HmoA is a heme-degrading monooxygenase from actinomycetes. The site considered here was a mostly helical surface, with a short loop and part of a strand, where charged side chains lay among hydrophobic ones.

Target sequence: MITLVNKVTVTGDLAEFERAHSAVAEFMRVQPGARRFQLLRSAEDPTVFVEVAEWESRDHHARALAAPGFYERAGVMRSLAEFERAMYDVVRTEEPSSGA

Starting antibody Fv: VH: QVQLLESGGKLVKPGGSLRLSCAASGFTSNDVAPIWIRQAPGKGLEWISYIALFVDYPIYADSLMGRFTISRDNAKNSLYLQMNSLRTEDTAVYYCARQVIKKNPGGKYVVYTDHWGQGTLVTVSS VL: DIVMTQSPLSLPVTPGEPASISCRSSQSLLSDDGKLYLEWYLQKPGQSPQLLIYLASNRYSGVPDRFSGSGSGTDFTLKISRVEAEDAGVYYCMQRFQIPYTFGGGTKVEIK

Computed backbone of the complex, before any changes:
Amino acid sequence: MITLVNKVTVTGDLAEFERAHSAVAEFMRVQPGARRFQLLRSAEDPTVFVEVAEWESRDHHARALAAPGFYERAGVMRSLAEFERAMYDVVRTEEPSSGA
Amino acid sequence: QVQLLESGGKLVKPGGSLRLSCAASGFTSNDVAPIWIRQAPGKGLEWISYIALFVDYPIYADSLMGRFTISRDNAKNSLYLQMNSLRTEDTAVYYCARQVIKKNPGGKYVVYTDHWGQGTLVTVSS
Amino acid sequence: DIVMTQSPLSLPVTPGEPASISCRSSQSLLSDDGKLYLEWYLQKPGQSPQLLIYLASNRYSGVPDRFSGSGSGTDFTLKISRVEAEDAGVYYCMQRFQIPYTFGGGTKVEIK
Repeated sequence: MITLVNKVTVTGDLAEFERAHSAVAEFMRVQPGARRFQLLRSAEDPTVFVEVAEWESRDHHARALAAPGFYERAGVMRSLAEFERAMYDVVRTEEPSSGA
Repeated sequence: QVQLLESGGKLVKPGGSLRLSCAASGFTSNDVAPIWIRQAPGKGLEWISYIALFVDYPIYADSLMGRFTISRDNAKNSLYLQMNSLRTEDTAVYYCARQVIKKNPGGKYVVYTDHWGQGTLVTVSS
Repeated sequence: DIVMTQSPLSLPVTPGEPASISCRSSQSLLSDDGKLYLEWYLQKPGQSPQLLIYLASNRYSGVPDRFSGSGSGTDFTLKISRVEAEDAGVYYCMQRFQIPYTFGGGTKVEIK
């Protein structure tokens, strides 16, 4: 299990970015090894988002990037925002003792 | 203006190792996915591997699994192919090439392999 | 793996005449975005391959307009409207629909 954390700063039209991101997410969630995806928006700056994407492995994620149509969709999204990403292993998961 | 130059091809014995280099010039490494392709003498082209754009993670052809490693050094604008446990069927001209994401004249984003190096010959023979 | 089958294996052509090269894939190269993930390359004698056509029908920058690509699903064609001497070489199709990316066996175009 590997987690992609992708900080996104939208530089173009927000509505257009949201549509472009949705197109990429729809594509990616059907790829082998895709798990849970979350898109978070900053409470303080509406142009800043964080994507948290879980993948079965780095190899699954890399193969999804190679699937037909990914880079073409990503090119649209990439024209509307700046991206900073890194891969993480989960070190620990803590559950609340009182229940959420 | 874009140039890719492979080097390091030579005669090696079966079971040996060899490292190929690809020096790139005339472009930056942004938004490119470098690849290796080979062509056995008198044969067609075979995709070997590339480093996936955005994550710098290599993908290999299944038949080469565990024997070949691709890497790059962005500071030197260079791509490498480390080949281990070489077999006679690995005899080929090895090309490096670049895949790019470009906006075409119609305004759409497309991916293609637009430049190939001259190739370097690897001969695996006893 | 997607098998790419080219025909003919060899194509002798008189200069000034048209040429047509076929490529068939073992499964559809049509993606849900409506695009056909097929490329054509020319390898001239003693040279590395060069890109001619991407997405089945789009000419790469600098490729003469005598080259055209077409196709649907699994059947693809590269046409040269008027063959010139510099068009001699081996033509390859390649699918970019799924890894491993695979090439056809090549079609050798020879000038008579």

All structures and binding outcomes below were computed, with no affinity measurements behind them. Numbering runs sequentially along each chain. Antibody residues are marked VH or VL, and unmarked residues belong to the target. Each variant was built on, and compared with, the best design so far, called the current lead.

## Variant 1: CDR-L1

VL D33→N had a positive predicted effect. Both side chains only grazed G69 and R73, so the direct contacts did not explain the gain. Nearby, VL Y37 picked up a hydrogen bond to E72, while VL Y101 lost its bond to the A66 backbone. This variant became the current lead.

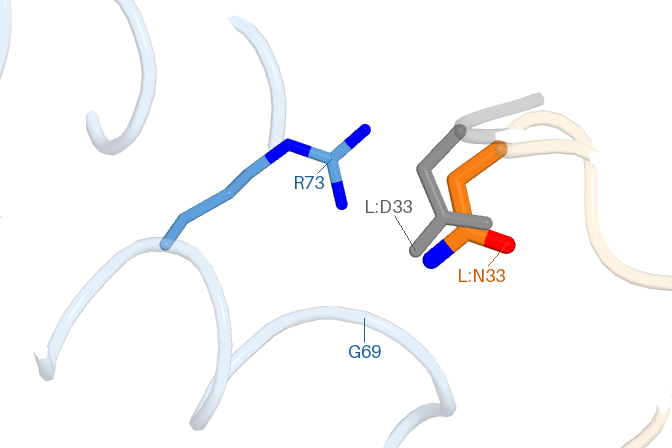
VL D33→N beside G69 and R73, with the old side chain in gray, the new one in orange and target residues in blue. These views use one predicted model apiece and draw its polar contacts as dashes; some don't hold up in repeat predictions, and the text doesn't count them.

## Variant 2: CDR-H2 and CDR-H3

For VH F54→E with VH V111→T, the predicted effect was positive. The phenylalanine had packed against F70, Y71, A74, R78 and R85. Glutamate gave up most of that, but formed a salt bridge with R78 and still leaned on R85. Threonine traded valine's contact with Y71 for packing and a hydrogen bond with E72.

Each change gave a charged target residue a polar partner, a plausible source of the gain, though their contributions could not be separated. Both were kept.

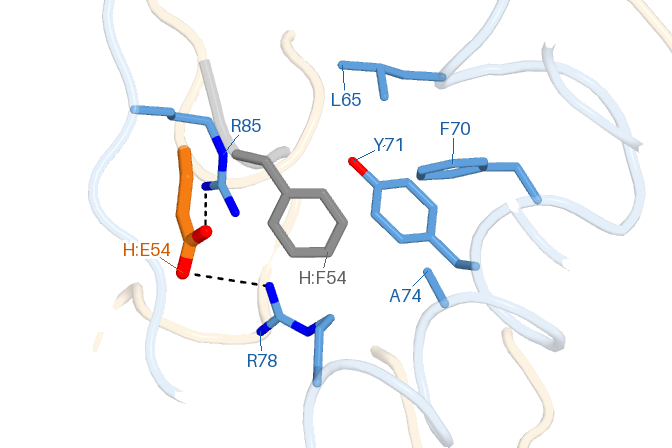
VH F54→E with L65, F70, Y71, A74, R78 and R85.

## Variant 3: CDR-H2, CDR-L1 and CDR-L3

Combining VH D56→A, VL S31→R and VL Y101→V had a strongly negative predicted effect. In the lead, VL S31 had rested on P68 and hydrogen-bonded to its backbone, while VH D56 and VL Y101 only brushed R58 and A66, respectively. A long arginine may have fitted poorly beside P68, but no reliable model of the complex emerged to show the cause. The lead stood.

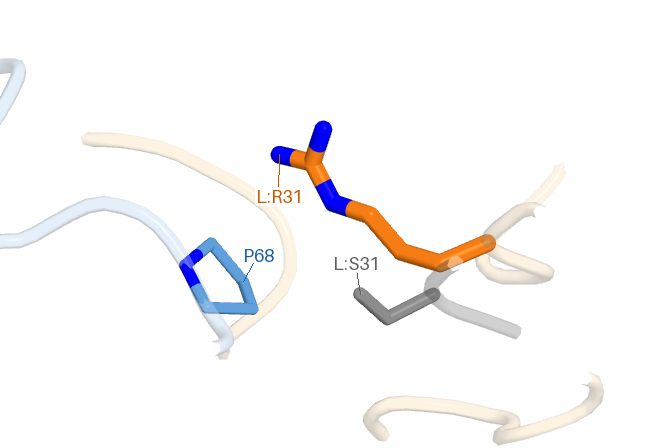
VL S31→R next to P68.

## Variant 4: VH positions 50 and 57

The predicted effect of VH Y50→H plus VH Y57→V was sharply negative. Histidine scarcely reached A66, where tyrosine had packed. VH Y57 had spanned R58, D59 and A62, and valine retained only A62. The smaller side chains probably left too much of this helix uncovered, and neither was kept.

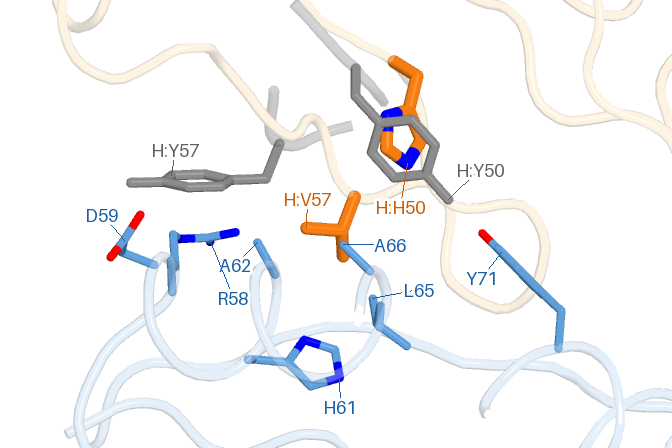
VH Y50→H and VH Y57→V near R58, D59, A62, L65 and A66.

## Variant 5: The three VH loops

VH V32→P, VH V55→I and VH I101→L together had a positive predicted effect. Proline packed against Y71, where valine had made no lasting target contact, and leucine preserved the contact of VH position 101 with that ring. VH I55 extended valine's packing on L65 to H61, A62 and M87, and made a backbone hydrogen bond to R58.

Broader hydrophobic contact may have outweighed the losses, which included the salt bridge from VH D31 to R78. All three changes entered the lead.

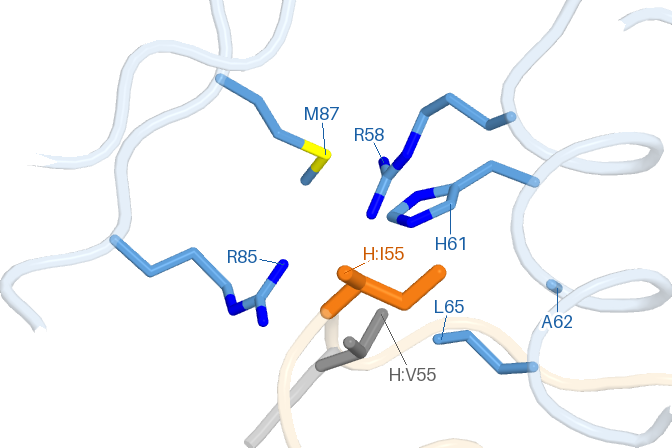
VH V55→I among R58, H61, A62, L65, R85 and M87.

## Variant 6: CDR-H2 and CDR-L3

With VH A52→V and VL I99→L, the predicted effect was neutral. Valine packed against A62 and L65, improving on alanine's glancing contact, while leucine loosened the hold of VL position 99 on A66. The changes may have cancelled out, or neither mattered much. The lead stayed the same.

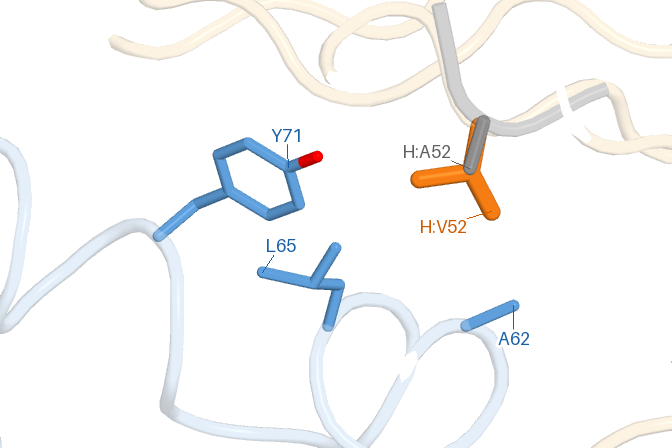
VH A52→V with A62, L65 and Y71.

## Variant 7: CDR-L1 and CDR-L3

Reverting VL N33→D alongside VL I99→L also had an essentially neutral predicted effect. Aspartate put a negative charge close to E72, and leucine this time maintained the packing on A66. New contacts with E72 from VH L101 and VH T111 may have offset any repulsion. The advantage of VL N33 thus seemed to depend on context, but it remained in the lead.

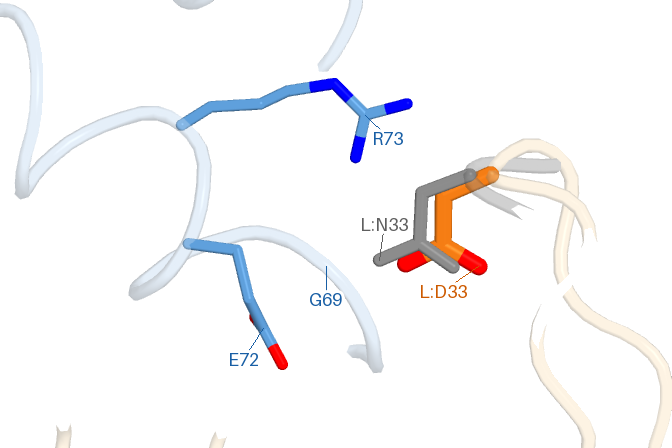
VL N33→D near G69, E72 and R73.

## Variant 8: VH position 59

On its own, VH I59→N had a negative predicted effect. Isoleucine had packed against A62 and R63, whereas asparagine made only faint contact with D59 and R63. The backbone hydrogen bond from VH I55 to R58 also disappeared. A small polar group seemed a poor substitute for that nonpolar packing, and isoleucine stayed.

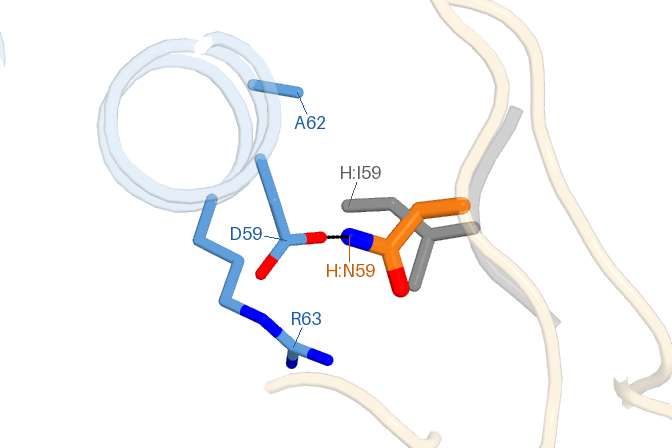
VH I59→N facing D59, A62 and R63.

## Variant 9: VH position 59 again

For VH I59→Y, the predicted effect was negative. Tyrosine packed against D59, A62 and R63 and hydrogen-bonded to both charged residues, so the contacts alone did not explain the decline. Taken with the asparagine result, it suggested that a compact aliphatic side chain suited this spot. The lead was unchanged.

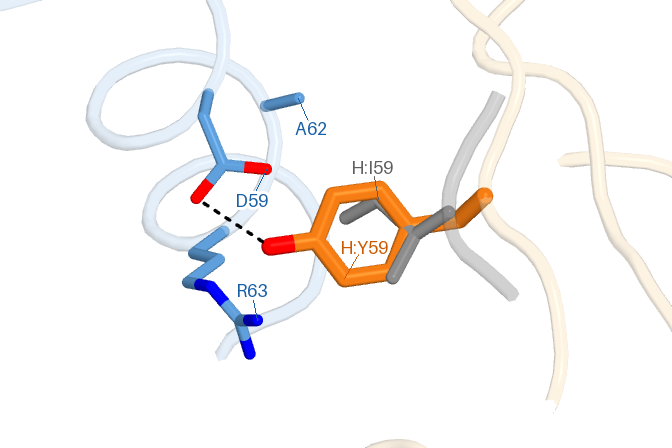
VH I59→Y alongside D59, A62 and R63.

## Variant 10: CDR-H2 and CDR-L1

Pairing VH Y57→L with VL D32→N produced a large negative predicted effect. Leucine still touched R58 and A62, but lost tyrosine's packing and hydrogen bond with D59. Asparagine reduced the salt bridge with R73 to a hydrogen bond. Either loss could have been responsible, since both weakened a pairing with a charged residue. Neither change was adopted.

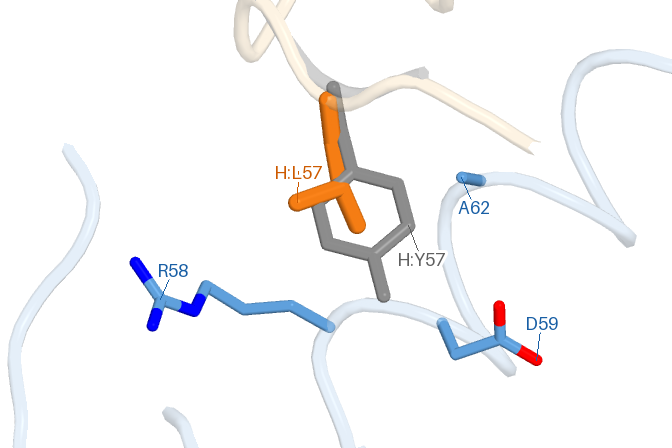
VH Y57→L against R58, D59 and A62.

## Variant 11: CDR-H3 and CDR-L1

VH L101→F and VL D32→S were tried together, and the predicted effect was strongly negative. Phenylalanine kept the contact with Y71 and added G75, but VH T111 lost its hold on E72, perhaps displaced by the larger ring. Serine, like asparagine before it, offered R73 only a hydrogen bond. This pointed again to a role for the charge of VL D32, without isolating it. The lead held.

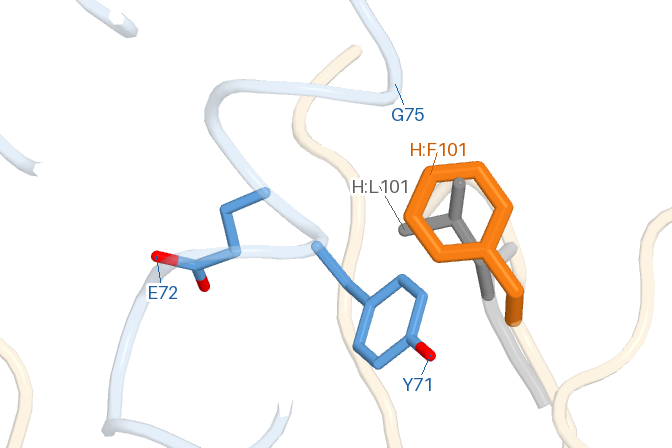
VH L101→F near Y71, E72 and G75.

## Variant 12: CDR-H1 and CDR-H3

A large negative predicted effect followed VH P32→I, VH Y109→F and VH T111→L. Isoleucine made little contact with Y71, where proline had packed. Phenylalanine covered E72, G75 and V76 just as tyrosine had. Leucine lay against Y71 and, lacking a hydroxyl, lost threonine's hydrogen bond to E72. The changes at VH positions 32 and 111 looked the likelier causes, and all three were dropped.

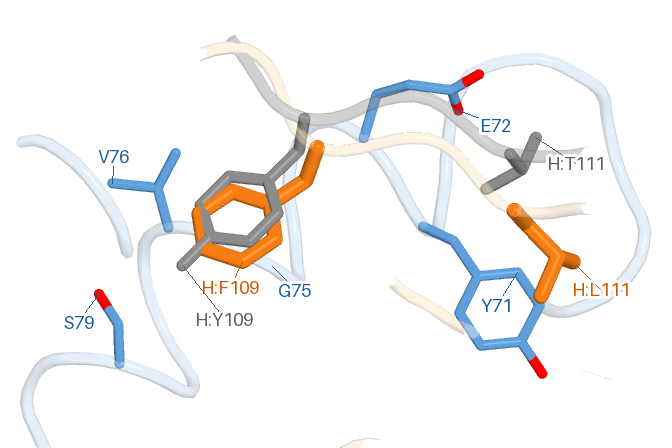
VH Y109→F and VH T111→L with Y71, E72, G75, V76 and S79.

## Variant 13: CDR-L3

The single change VL F97→L had a markedly negative predicted effect. Phenylalanine had packed against P68, which the shorter leucine hardly reached. VL S31 also lost contact with P68, and VL Y37 lost its hydrogen bond to the G69 backbone. Despite new VH contacts elsewhere, reaching this target loop appeared to matter, and the lead was retained.

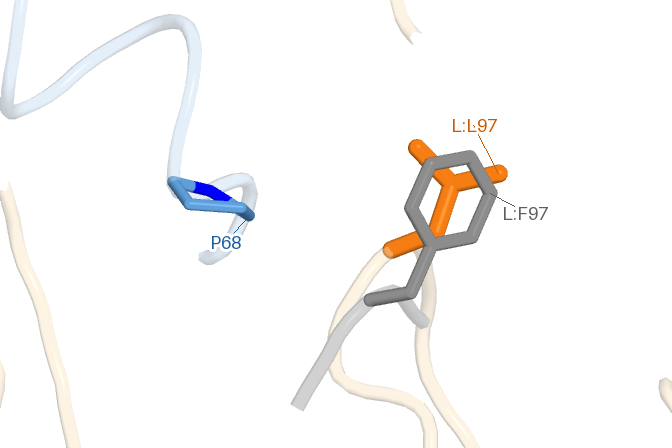
VL F97→L beside P68.

## Variant 14: CDR-H2, CDR-H3 and CDR-L1

For VH A52→I, VH Y109→S and VL Y37→F, the predicted effect was heavily negative. The antibody shifted on the target. Isoleucine packed against A62, L65 and A66, but neither of the other new residues held a lasting contact. Gone were the packing of VH Y109 on E72, G75 and V76, and the hydrogen bonds of VL Y37 to G69 and E72. Losing both tyrosines may have freed the binder to move, or the bulkier isoleucine may have pushed it. None was carried forward.

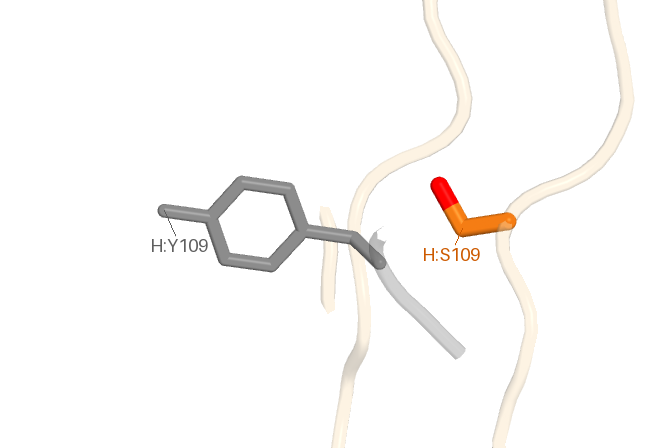
VH Y109→S, with the old binder laid onto the new pose and no target residue close enough to draw.

## Variant 15: VH position 34 and CDR-L3

VH P34→I with VL F97→M had a positive predicted effect. Neither residue at VH position 34 made steady target contact, so any influence was presumably indirect. Methionine, longer and more flexible than leucine, preserved the packing on P68. Elsewhere, VH E54 added a salt bridge with R85 and VH T111 a backbone hydrogen bond to E72, while VL S31 let go of P68. The added polar contacts may explain the gain, but neither change could be credited alone. Both were kept.

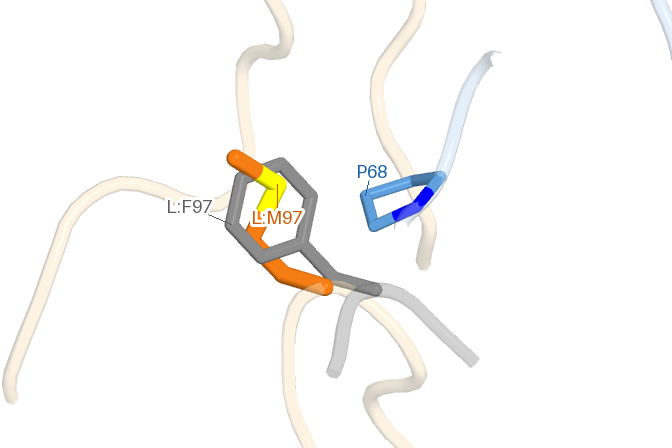
VL F97→M against P68.

## The resulting design

Variant 15 was the best design overall, with a confidently modelled interface and much better predicted binding than the start. It carried VH V32→P, VH P34→I, VH F54→E, VH V55→I, VH I101→L, VH V111→T, VL D33→N and VL F97→M.

Final sequence: VH: QVQLLESGGKLVKPGGSLRLSCAASGFTSNDPAIIWIRQAPGKGLEWISYIALEIDYPIYADSLMGRFTISRDNAKNSLYLQMNSLRTEDTAVYYCARQVLKKNPGGKYVTYTDHWGQGTLVTVSS VL: DIVMTQSPLSLPVTPGEPASISCRSSQSLLSDNGKLYLEWYLQKPGQSPQLLIYLASNRYSGVPDRFSGSGSGTDFTLKISRVEAEDAGVYYCMQRMQIPYTFGGGTKVEIK

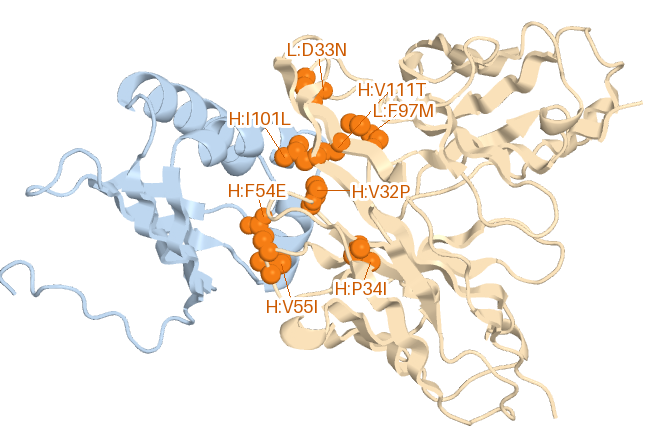
The whole final complex, with the target in pale blue, the binder in pale orange and side chains that differ from the start as orange spheres.

## What this target wants from a binder

The predictions favored matched partners for the target's charges: glutamate at VH 54 for R78 and R85, aspartate at VL 32 for R73, and hydroxyl groups at VH 111 and VL 37 for E72.

They also favored well-fitted packing. Tyrosines at VH 50, VH 57 and VH 109 covered the helical surface, and isoleucines at VH 55 and VH 59 lay around A62. VH P32 and VH L101 met Y71, while VL 97 needed a side chain that reached P68, such as phenylalanine or methionine.

The clearest changes to avoid, because they were tried alone, were leucine at VL 97 and asparagine or tyrosine at VH 59. Shrinking the interface tyrosines, neutralizing VL D32 and replacing VH T111 with leucine also fared badly in the predictions, though always alongside other changes.